# Editing a nanobody against the Corynebacterium tail terminator

The target is the tail terminator from Corynebacterium, with this sequence: MVTALELVIEVLAEATGLPVSSKVQRGASGVFLRVEQAAPTAFSPSHDKTMIIVQVYGPHTQLEDILEIIGRCRDFLRFELAGQVPAIVGWDEVSGPVEFPDPDIQDTYARWQFVGYVFTTLA

The starting nanobody, numbered sequentially rather than by an antibody scheme, is: QVQLQESGGGLVQPGGSLRLSCAASGFTLRKANISWVRQAPGEGREWVSSISAYIGVKWYADSVKGRFTIARDNVKNTLYLLMDSLKSDDTAVYYCAKVKRVEDIGTADYWGQGTQVTVSS

Predicted complex (target, then binder):
Amino acid sequence: MVTALELVIEVLAEATGLPVSSKVQRGASGVFLRVEQAAPTAFSPSHDKTMIIVQVYGPHTQLEDILEIIGRCRDFLRFELAGQVPAIVGWDEVSGPVEFPDPDIQDTYARWQFVGYVFTTLA
Amino acid sequence: QVQLQESGGGLVQPGGSLRLSCAASGFTLRKANISWVRQAPGEGREWVSSISAYIGVKWYADSVKGRFTIARDNVKNTLYLLMDSLKSDDTAVYYCAKVKRVEDIGTADYWGQGTQVTVSS
Repeated sequence: MVTALELVIEVLAEATGLPVSSKVQRGASGVFLRVEQAAPTAFSPSHDKTMIIVQVYGPHTQLEDILEIIGRCRDFLRFELAGQVPAIVGWDEVSGPVEFPDPDIQDTYARWQFVGYVFTTLA
Repeated sequence: QVQLQESGGGLVQPGGSLRLSCAASGFTLRKANISWVRQAPGEGREWVSSISAYIGVKWYADSVKGRFTIARDNVKNTLYLLMDSLKSDDTAVYYCAKVKRVEDIGTADYWGQGTQVTVSS
């Protein structure tokens, strides 16, 4: 069984062509994404609902790239996510993008994030 | 069956322009990460430019930034590389490749046959 978190990681990696994982990718150069589950999956008779944080990391010199990627990822999740894999029904944004520095690497990397729910079928 | 076919190469003088095409079949171009890669005589393959699947973010090697433009026509299922201000260093066989990661030619699943670009005075 593939979790909602794993499904979101996979579709974002495909849609961006960037490194996407649930962990910080130490030693990486350029832009990468970290995806976290923010709360336990809520179950219902028809769909599961999982709160997901999407974080875009990049060097401070690539801030324009970070913001472009965030905007396009939000559009992809909002308008195109449904139908990418059978298990994903849709996405509903909770909060828009905000800068949220990672204290471990903020000297060299900026981090911007947004939050939403991914809706998945019960299979 | 996935196929990529490049065209549009040729002989051009320094400062000239060319438009390369990469016709894709067997998959939808918008759903794939695609790169332009070049190989000069006697050298290894060098990444040139990429466009990401779906979100369409465009990436360029420093050596071509400002001179080359990648573009995708989703109706014709065709990728383009518009090359301006060509220099002798741009002489190479140009390939398009379907990749898992932009900028990383080691992740290429499929390659075209290539089209020759020659820049000489």

All structures and binding outcomes described here come from computation, and none has been measured.

## 1. R30Y

R30Y probably leaves the binder holding the target far less tightly, according to the prediction. In the starting design, binder R30 in CDR1 forms a salt bridge with E80 on a target helix. Tyrosine has no positive charge to pair with that glutamate, which may explain the loss, although the edited complex is too uncertain for its contacts to be read. The starting design remains the reference, meaning the best design so far and the one that receives the next edit.

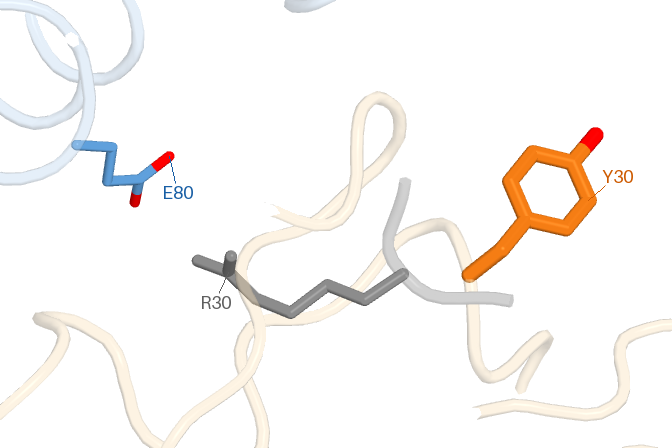
The R30Y edit is shown with the old side chain in gray, the new one in orange and target E80 in blue. The close-ups each come from a single predicted structure, whose polar contacts are dashed; the text follows the consensus of the predictions, so the two can differ.

## 2. R101Q

When R101Q is introduced into the reference, predicted binding improves. This CDR3 position lies against P19 in a target loop, whether it holds arginine or glutamine. Elsewhere, binder N33 gains a contact with target G17. One reading is that the shorter, neutral side chain still reaches the proline while letting its neighbours settle closer to the loop. R101Q is carried forward.

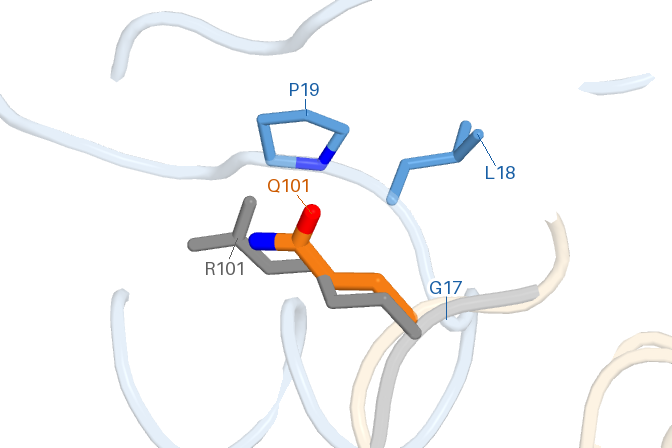
The R101Q edit is shown beside target G17, L18 and P19.

## 3. A53V

The modelled interface after A53V is plausibly much less stable. Valine at this CDR2 position touches target A15, just as alanine does. However, binder R30 loses its salt bridge with target E80, and binder N33 loses both its packing against target G17 and its hydrogen bond to that residue's backbone. The extra bulk seems to push CDR1 out of place. The reference keeps alanine.

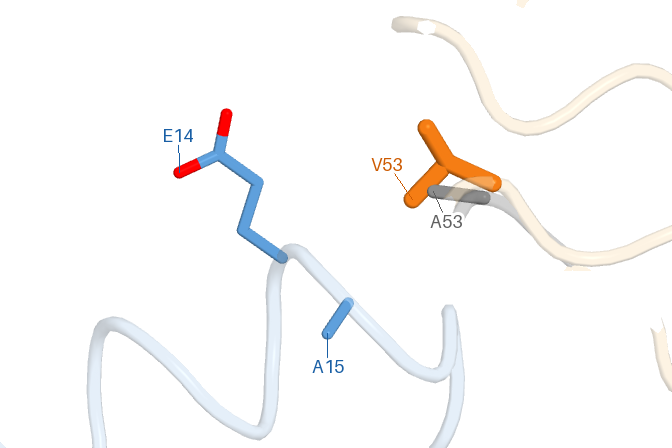
The A53V edit is shown with target E14 and A15.

## 4. L29I

L29I is predicted to leave the binder holding the target about as tightly as before. Neither leucine nor isoleucine at this CDR1 position makes a lasting contact with the target. Exchanging two hydrophobic side chains of equal size presumably changes little on the binding surface. The edit is not kept.

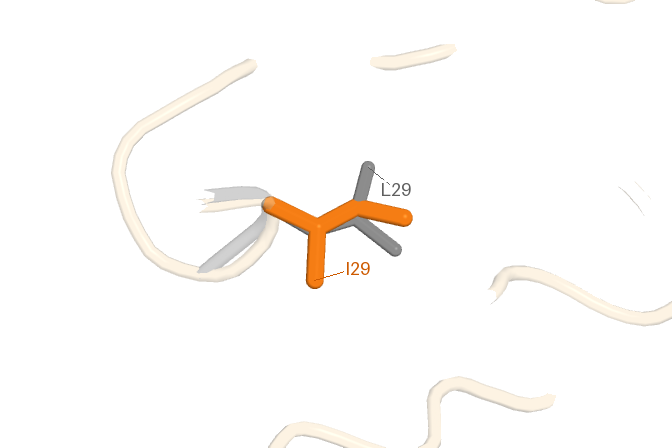
The L29I edit is shown, with no target residue near enough to draw.

## 5. S52H

When S52H enters the reference, predicted binding declines. Binder S52 in CDR2 rests against target T16. Histidine keeps that contact, adds a hydrogen bond to the same residue's backbone and reaches target L18, while binder Y54 gains a backbone-to-backbone hydrogen bond with target A15. Against these gains, the backbone of binder G56 loses its hydrogen bond to target R72. The ring may shift CDR2 at a cost that the new contacts do not repay, and serine stays.

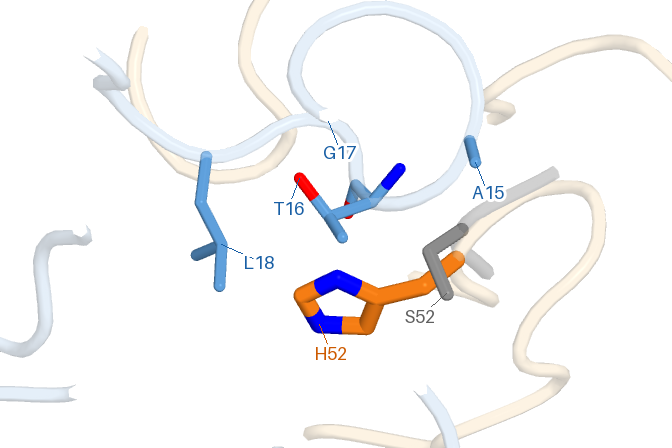
The S52H edit is shown alongside target A15, T16, G17 and L18.

## 6. V57Y

The interface after V57Y is predicted to be more stable. In the reference, binder V57 in CDR2 touches target E68. Tyrosine extends along that helix, lying against target D65, E68, I69 and R72 and forming a hydrogen bond with the aspartate. Binder Y54 also gains a backbone-to-backbone hydrogen bond with target A15.

A broad ring with a polar tip seems well suited here, since it can cover the nonpolar parts of side chains on successive helical turns while its hydroxyl meets a carboxylate. V57Y joins R101Q in the reference.

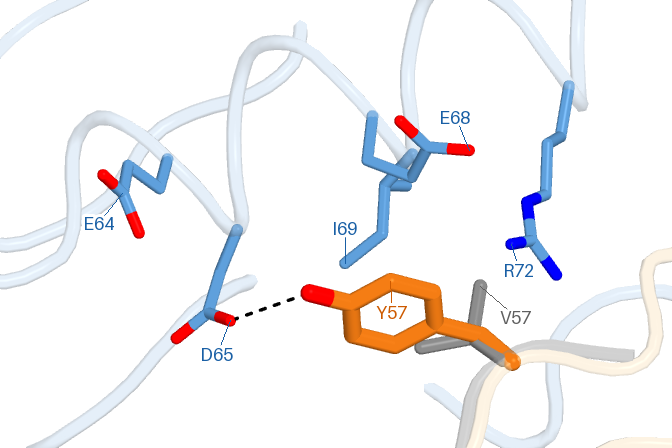
The V57Y edit is shown with target E64, D65, E68, I69 and R72.

## 7. W59D

In the prediction, W59D probably leaves binding about as tight as it was. Binder W59 in CDR2 contacts the hydrophobic target residues L18, V31 and I69, whereas aspartate finds no consistent partner. Binder Y54 and I55 also lose their backbone hydrogen bonds with target A15, and binder Y57 comes away from target R72. The contacts do not explain why these losses cost so little. With no gain from the edit, the reference retains tryptophan.

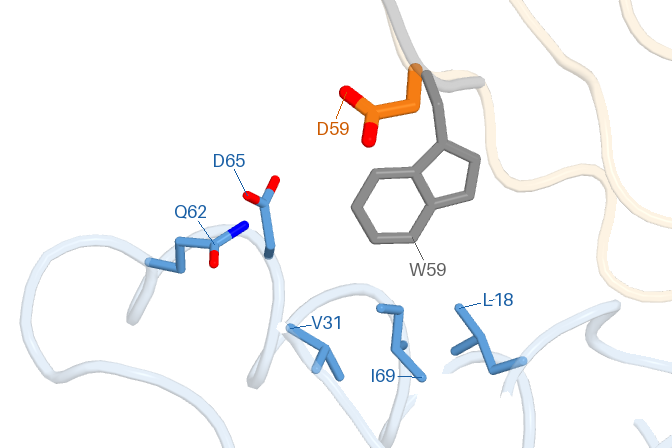
The W59D edit is shown with target L18, V31, Q62, D65 and I69.

## 8. N33L

When N33L is introduced, predicted binding falls sharply. Binder N33 in CDR1 forms hydrogen bonds with the backbone of target E14 and G17 and sits against the glycine. Leucine is similar in size, but its side chain cannot form hydrogen bonds. No reliable bound arrangement emerges for this design, so we can only infer that this stretch of target backbone needs a polar partner. Asparagine stays.

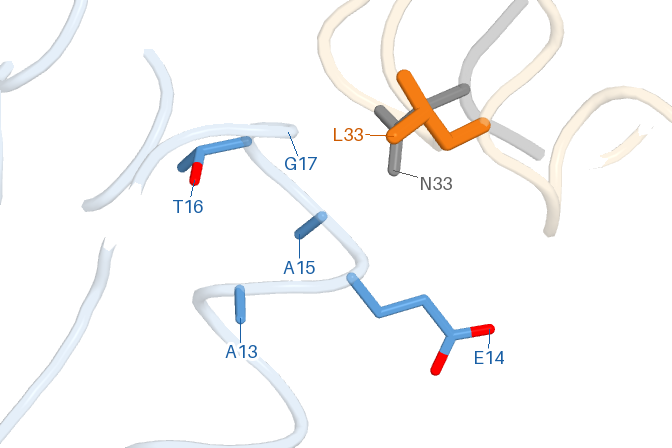
The N33L edit is shown beside target A13, E14, A15, T16 and G17.

## 9. Q101S

The computed interface after Q101S is plausibly far less stable. Binder Q101 rests on target P19, while the serine design cannot be placed on the target with any certainty. Both arginine and glutamine reach the proline, so serine may simply be too short to support this part of CDR3. The reference keeps glutamine.

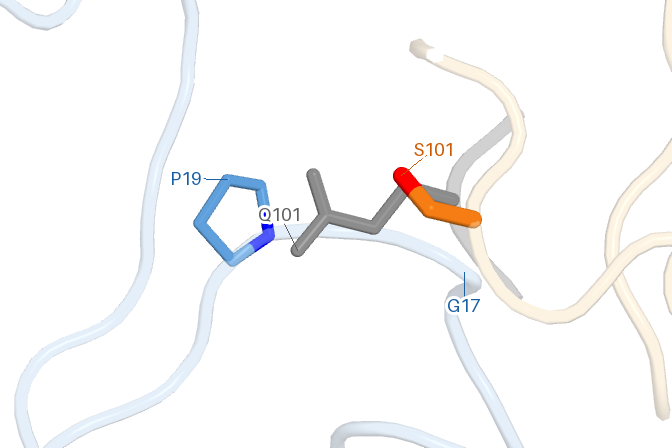
The Q101S edit is shown with target G17 and P19.

## 10. G56Q

G56Q is expected to leave the binder holding the target less tightly. The backbone at this CDR2 position forms a hydrogen bond with target R72 both before and after the edit, so the contacts offer no explanation. Glycine can adopt backbone angles that are costly for other residues, and the loop may rely on that freedom. The edit is set aside.

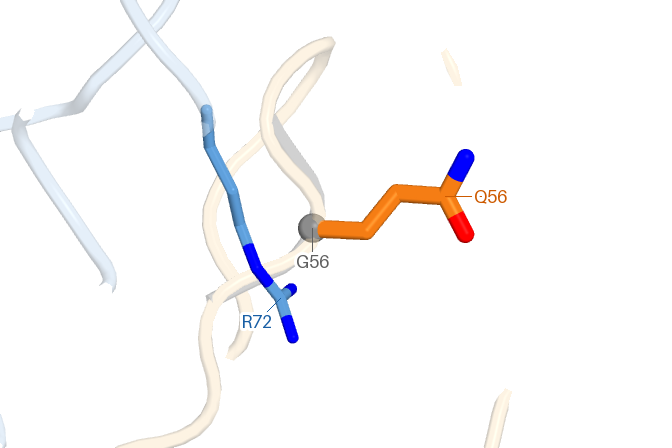
The G56Q edit is shown next to target R72.

## 11. V102W

When V102W is made in the reference, predicted binding declines steeply. Binder V102 in CDR3 lies against target G17, and their backbones share a hydrogen bond. Tryptophan preserves both interactions and also reaches target L18, but binder Y54 and I55 lose their backbone hydrogen bonds with target A15. Making room for a large ring in CDR3 may lever CDR2 away from the target. Valine is retained.

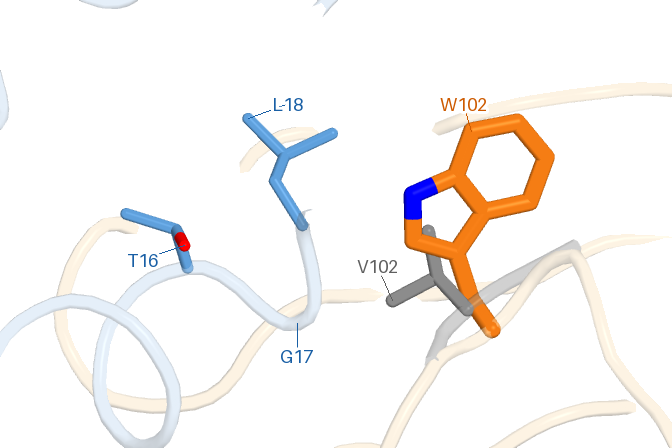
The V102W edit is shown with target T16, G17 and L18.

## 12. A53T

The interface after A53T is predicted to be much less stable. Binder A53 sits against target A15, but the threonine design yields no dependable complex to compare with it. Threonine branches at its first side-chain carbon, as valine does, and both fare badly despite their different polarity. This suggests a shortage of space, and alanine again stays.

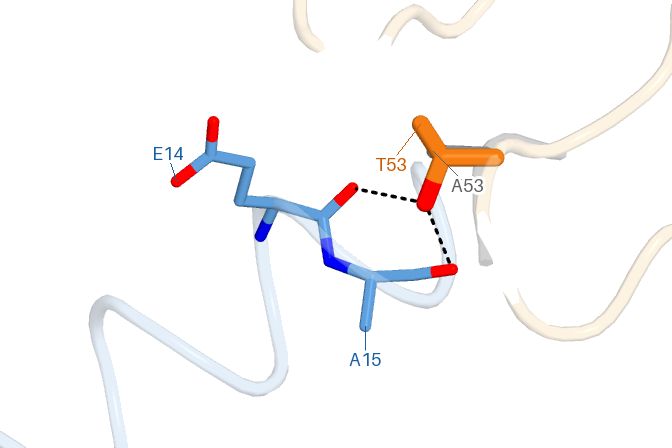
The A53T edit is shown beside target E14 and A15.

## 13. I34M

I34M probably leaves the modelled binding about as tight as in the reference. Although this CDR1 position adjoins binder N33, neither isoleucine nor methionine engages the target consistently. Consecutive side chains often point in different directions, which may be why a hydrophobic exchange is tolerated next to such a sensitive residue. The reference is unchanged.

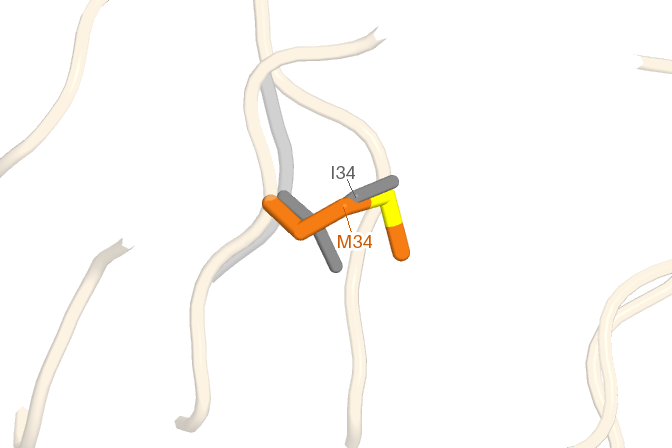
The I34M edit is shown without target residues, as none lies close enough.

## 14. K58P

When K58P is introduced into the reference, predicted binding improves. Binder K58 in CDR2 has no persistent target contact, and proline only grazes target R72. Binder W59 even loses its contact with target L18, so the contacts alone do not account for the gain. Proline restricts the backbone and may hold the flanking binder residues, Y57 and W59, in a useful arrangement. K58P is carried forward with R101Q and V57Y.

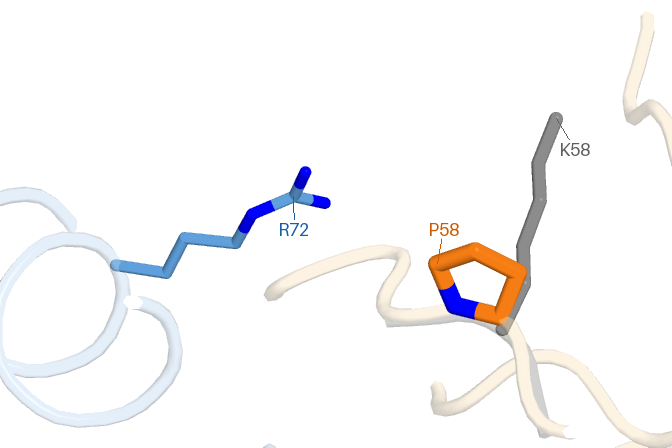
The K58P edit is shown with target R72.

## 15. A53Y

The modelled interface after A53Y is plausibly far less stable. Tyrosine keeps alanine's contact with target A15, adds one with target E14 and forms a hydrogen bond with target Q84. Binder W59 also regains target L18. Yet binder R30 loses its salt bridge with target E80, and binder N33 and I55 lose their hydrogen bonds to the backbone of target G17 and A15, respectively.

Valine at this position breaks the same CDR1 salt bridge and hydrogen bond. A larger residue here appears to act as a wedge, even when it finds partners of its own. The edit is dropped.

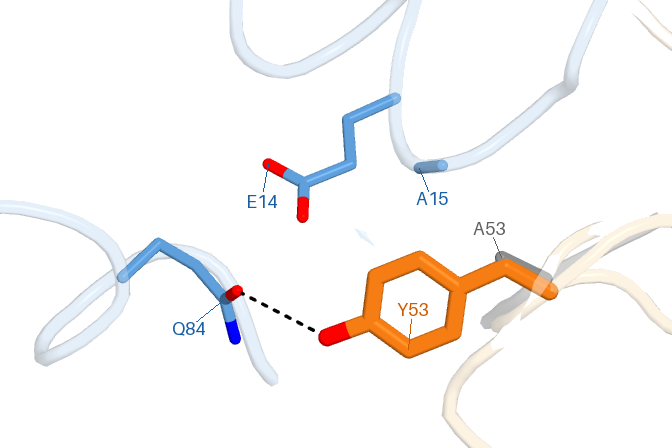
The A53Y edit is shown with target E14, A15 and Q84.

## 16. P58Y

P58Y is predicted to leave the binder attached less tightly. Proline's glancing contact with target R72 disappears, and tyrosine makes no stable contact in its place. Next door, binder W59 gives up target V31, D65 and I69 and touches target L18 instead. This supports the idea that position 58 acts indirectly, by positioning its neighbour. Proline stays.

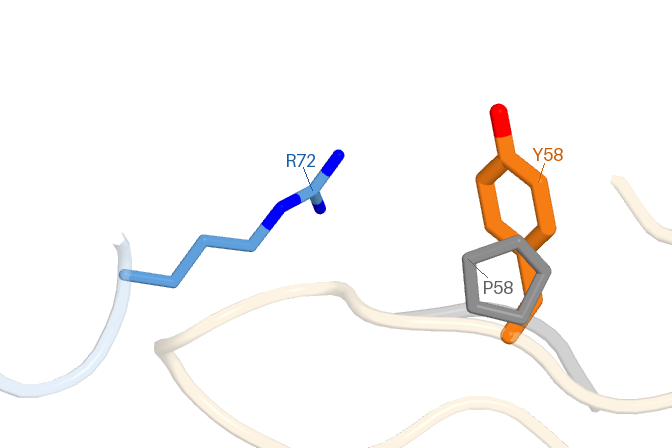
The P58Y edit is shown near target R72.

## 17. W59V

When W59V enters the reference, computed binding weakens greatly. Binder W59 now lies against target V31, D65 and I69, and valine maintains none of these contacts. Lost packing cannot be the whole explanation, because aspartate also loses contact in design 7 with little effect. That design predates K58P, so the proline-containing loop may depend more on tryptophan, or valine and aspartate may affect the loop differently. These designs cannot separate the two possibilities. Tryptophan is kept.

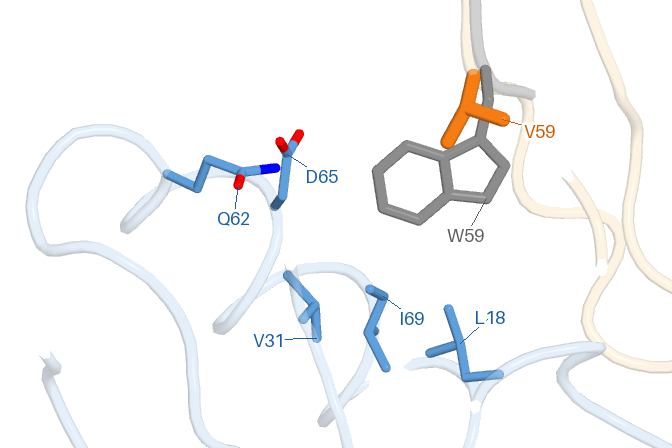
The W59V edit is shown alongside target L18, V31, Q62, D65 and I69.

## 18. Y57K

The interface after Y57K is expected to be less stable. Like tyrosine, lysine lies against target D65, E68 and I69, and it forms salt bridges with both acidic residues. Binder S52 gains a hydrogen bond to the backbone of target T16, and binder W59 regains target L18. Lost are tyrosine's hydrogen bond with target D65 and its packing against target R72.

Surface salt bridges often yield little, because charged groups must shed water to form them. Since tyrosine outperforms both valine and lysine, broad coverage of the helix seems to matter more than charge pairing. The reference keeps tyrosine.

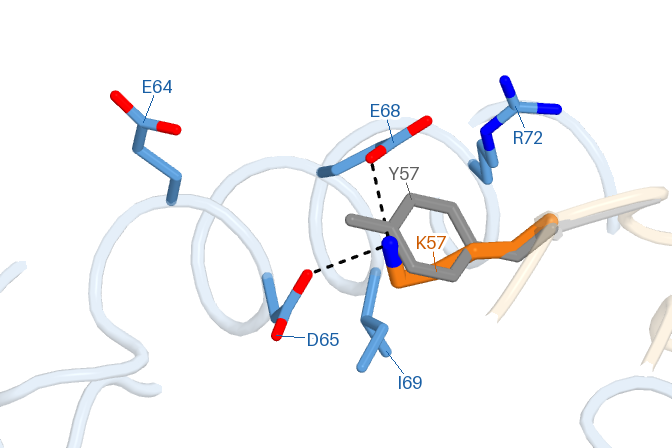
The Y57K edit is shown with target E64, D65, E68, I69 and R72.

## The final design and what the target wants

The best design overall combines V57Y, K58P and R101Q. It is predicted to bind far better than the starting nanobody, and its interface is modelled with confidence.

Its sequence is: QVQLQESGGGLVQPGGSLRLSCAASGFTLRKANISWVRQAPGEGREWVSSISAYIGYPWYADSVKGRFTIARDNVKNTLYLLMDSLKSDDTAVYYCAKVKQVEDIGTADYWGQGTQVTVSS

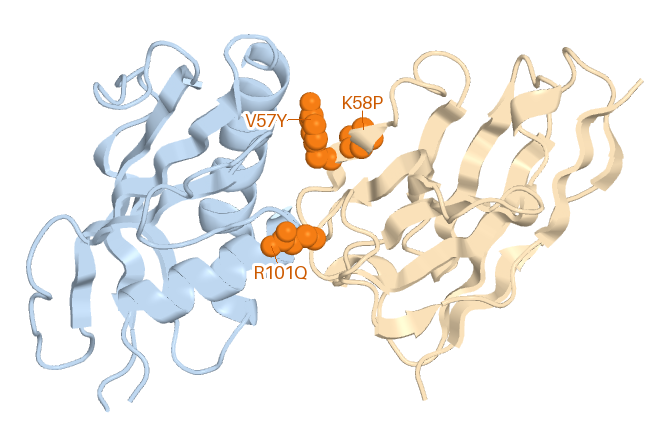
The whole final complex is shown with the target in pale blue, the binder in pale orange and the side chains that differ from the start as orange spheres.

The predictions favor a binder that fits closely along target E14 to P19, where a helix gives way to a loop and offers its backbone for hydrogen bonding. Here they prefer a polar asparagine at binder position 33 and compact side chains at S52, A53 and V102. At binder position 101, glutamine suits target P19 better than arginine or serine does.

Along the target helix from D65 to R72, they favor a ring with a polar tip at binder position 57, flanked by glycine at 56 and proline at 58. Tryptophan is the safest choice at 59, though the evidence there is mixed. Binder R30 supplies a positive partner for target E80. Binder Y54 contacts target A15, F76 and Q84, and binder I55 contacts target A15, T16 and R72, but neither is edited, so their preferences remain untested.

The predictions argue against adding bulk at binder positions 52, 102 and especially 53, replacing the polar partners at 30 and 33, or shortening 101 to serine. Several edits add local contacts and still lower predicted binding, so the favored side chain is one that fits its own site while leaving the surrounding hydrogen bonds and salt bridge intact.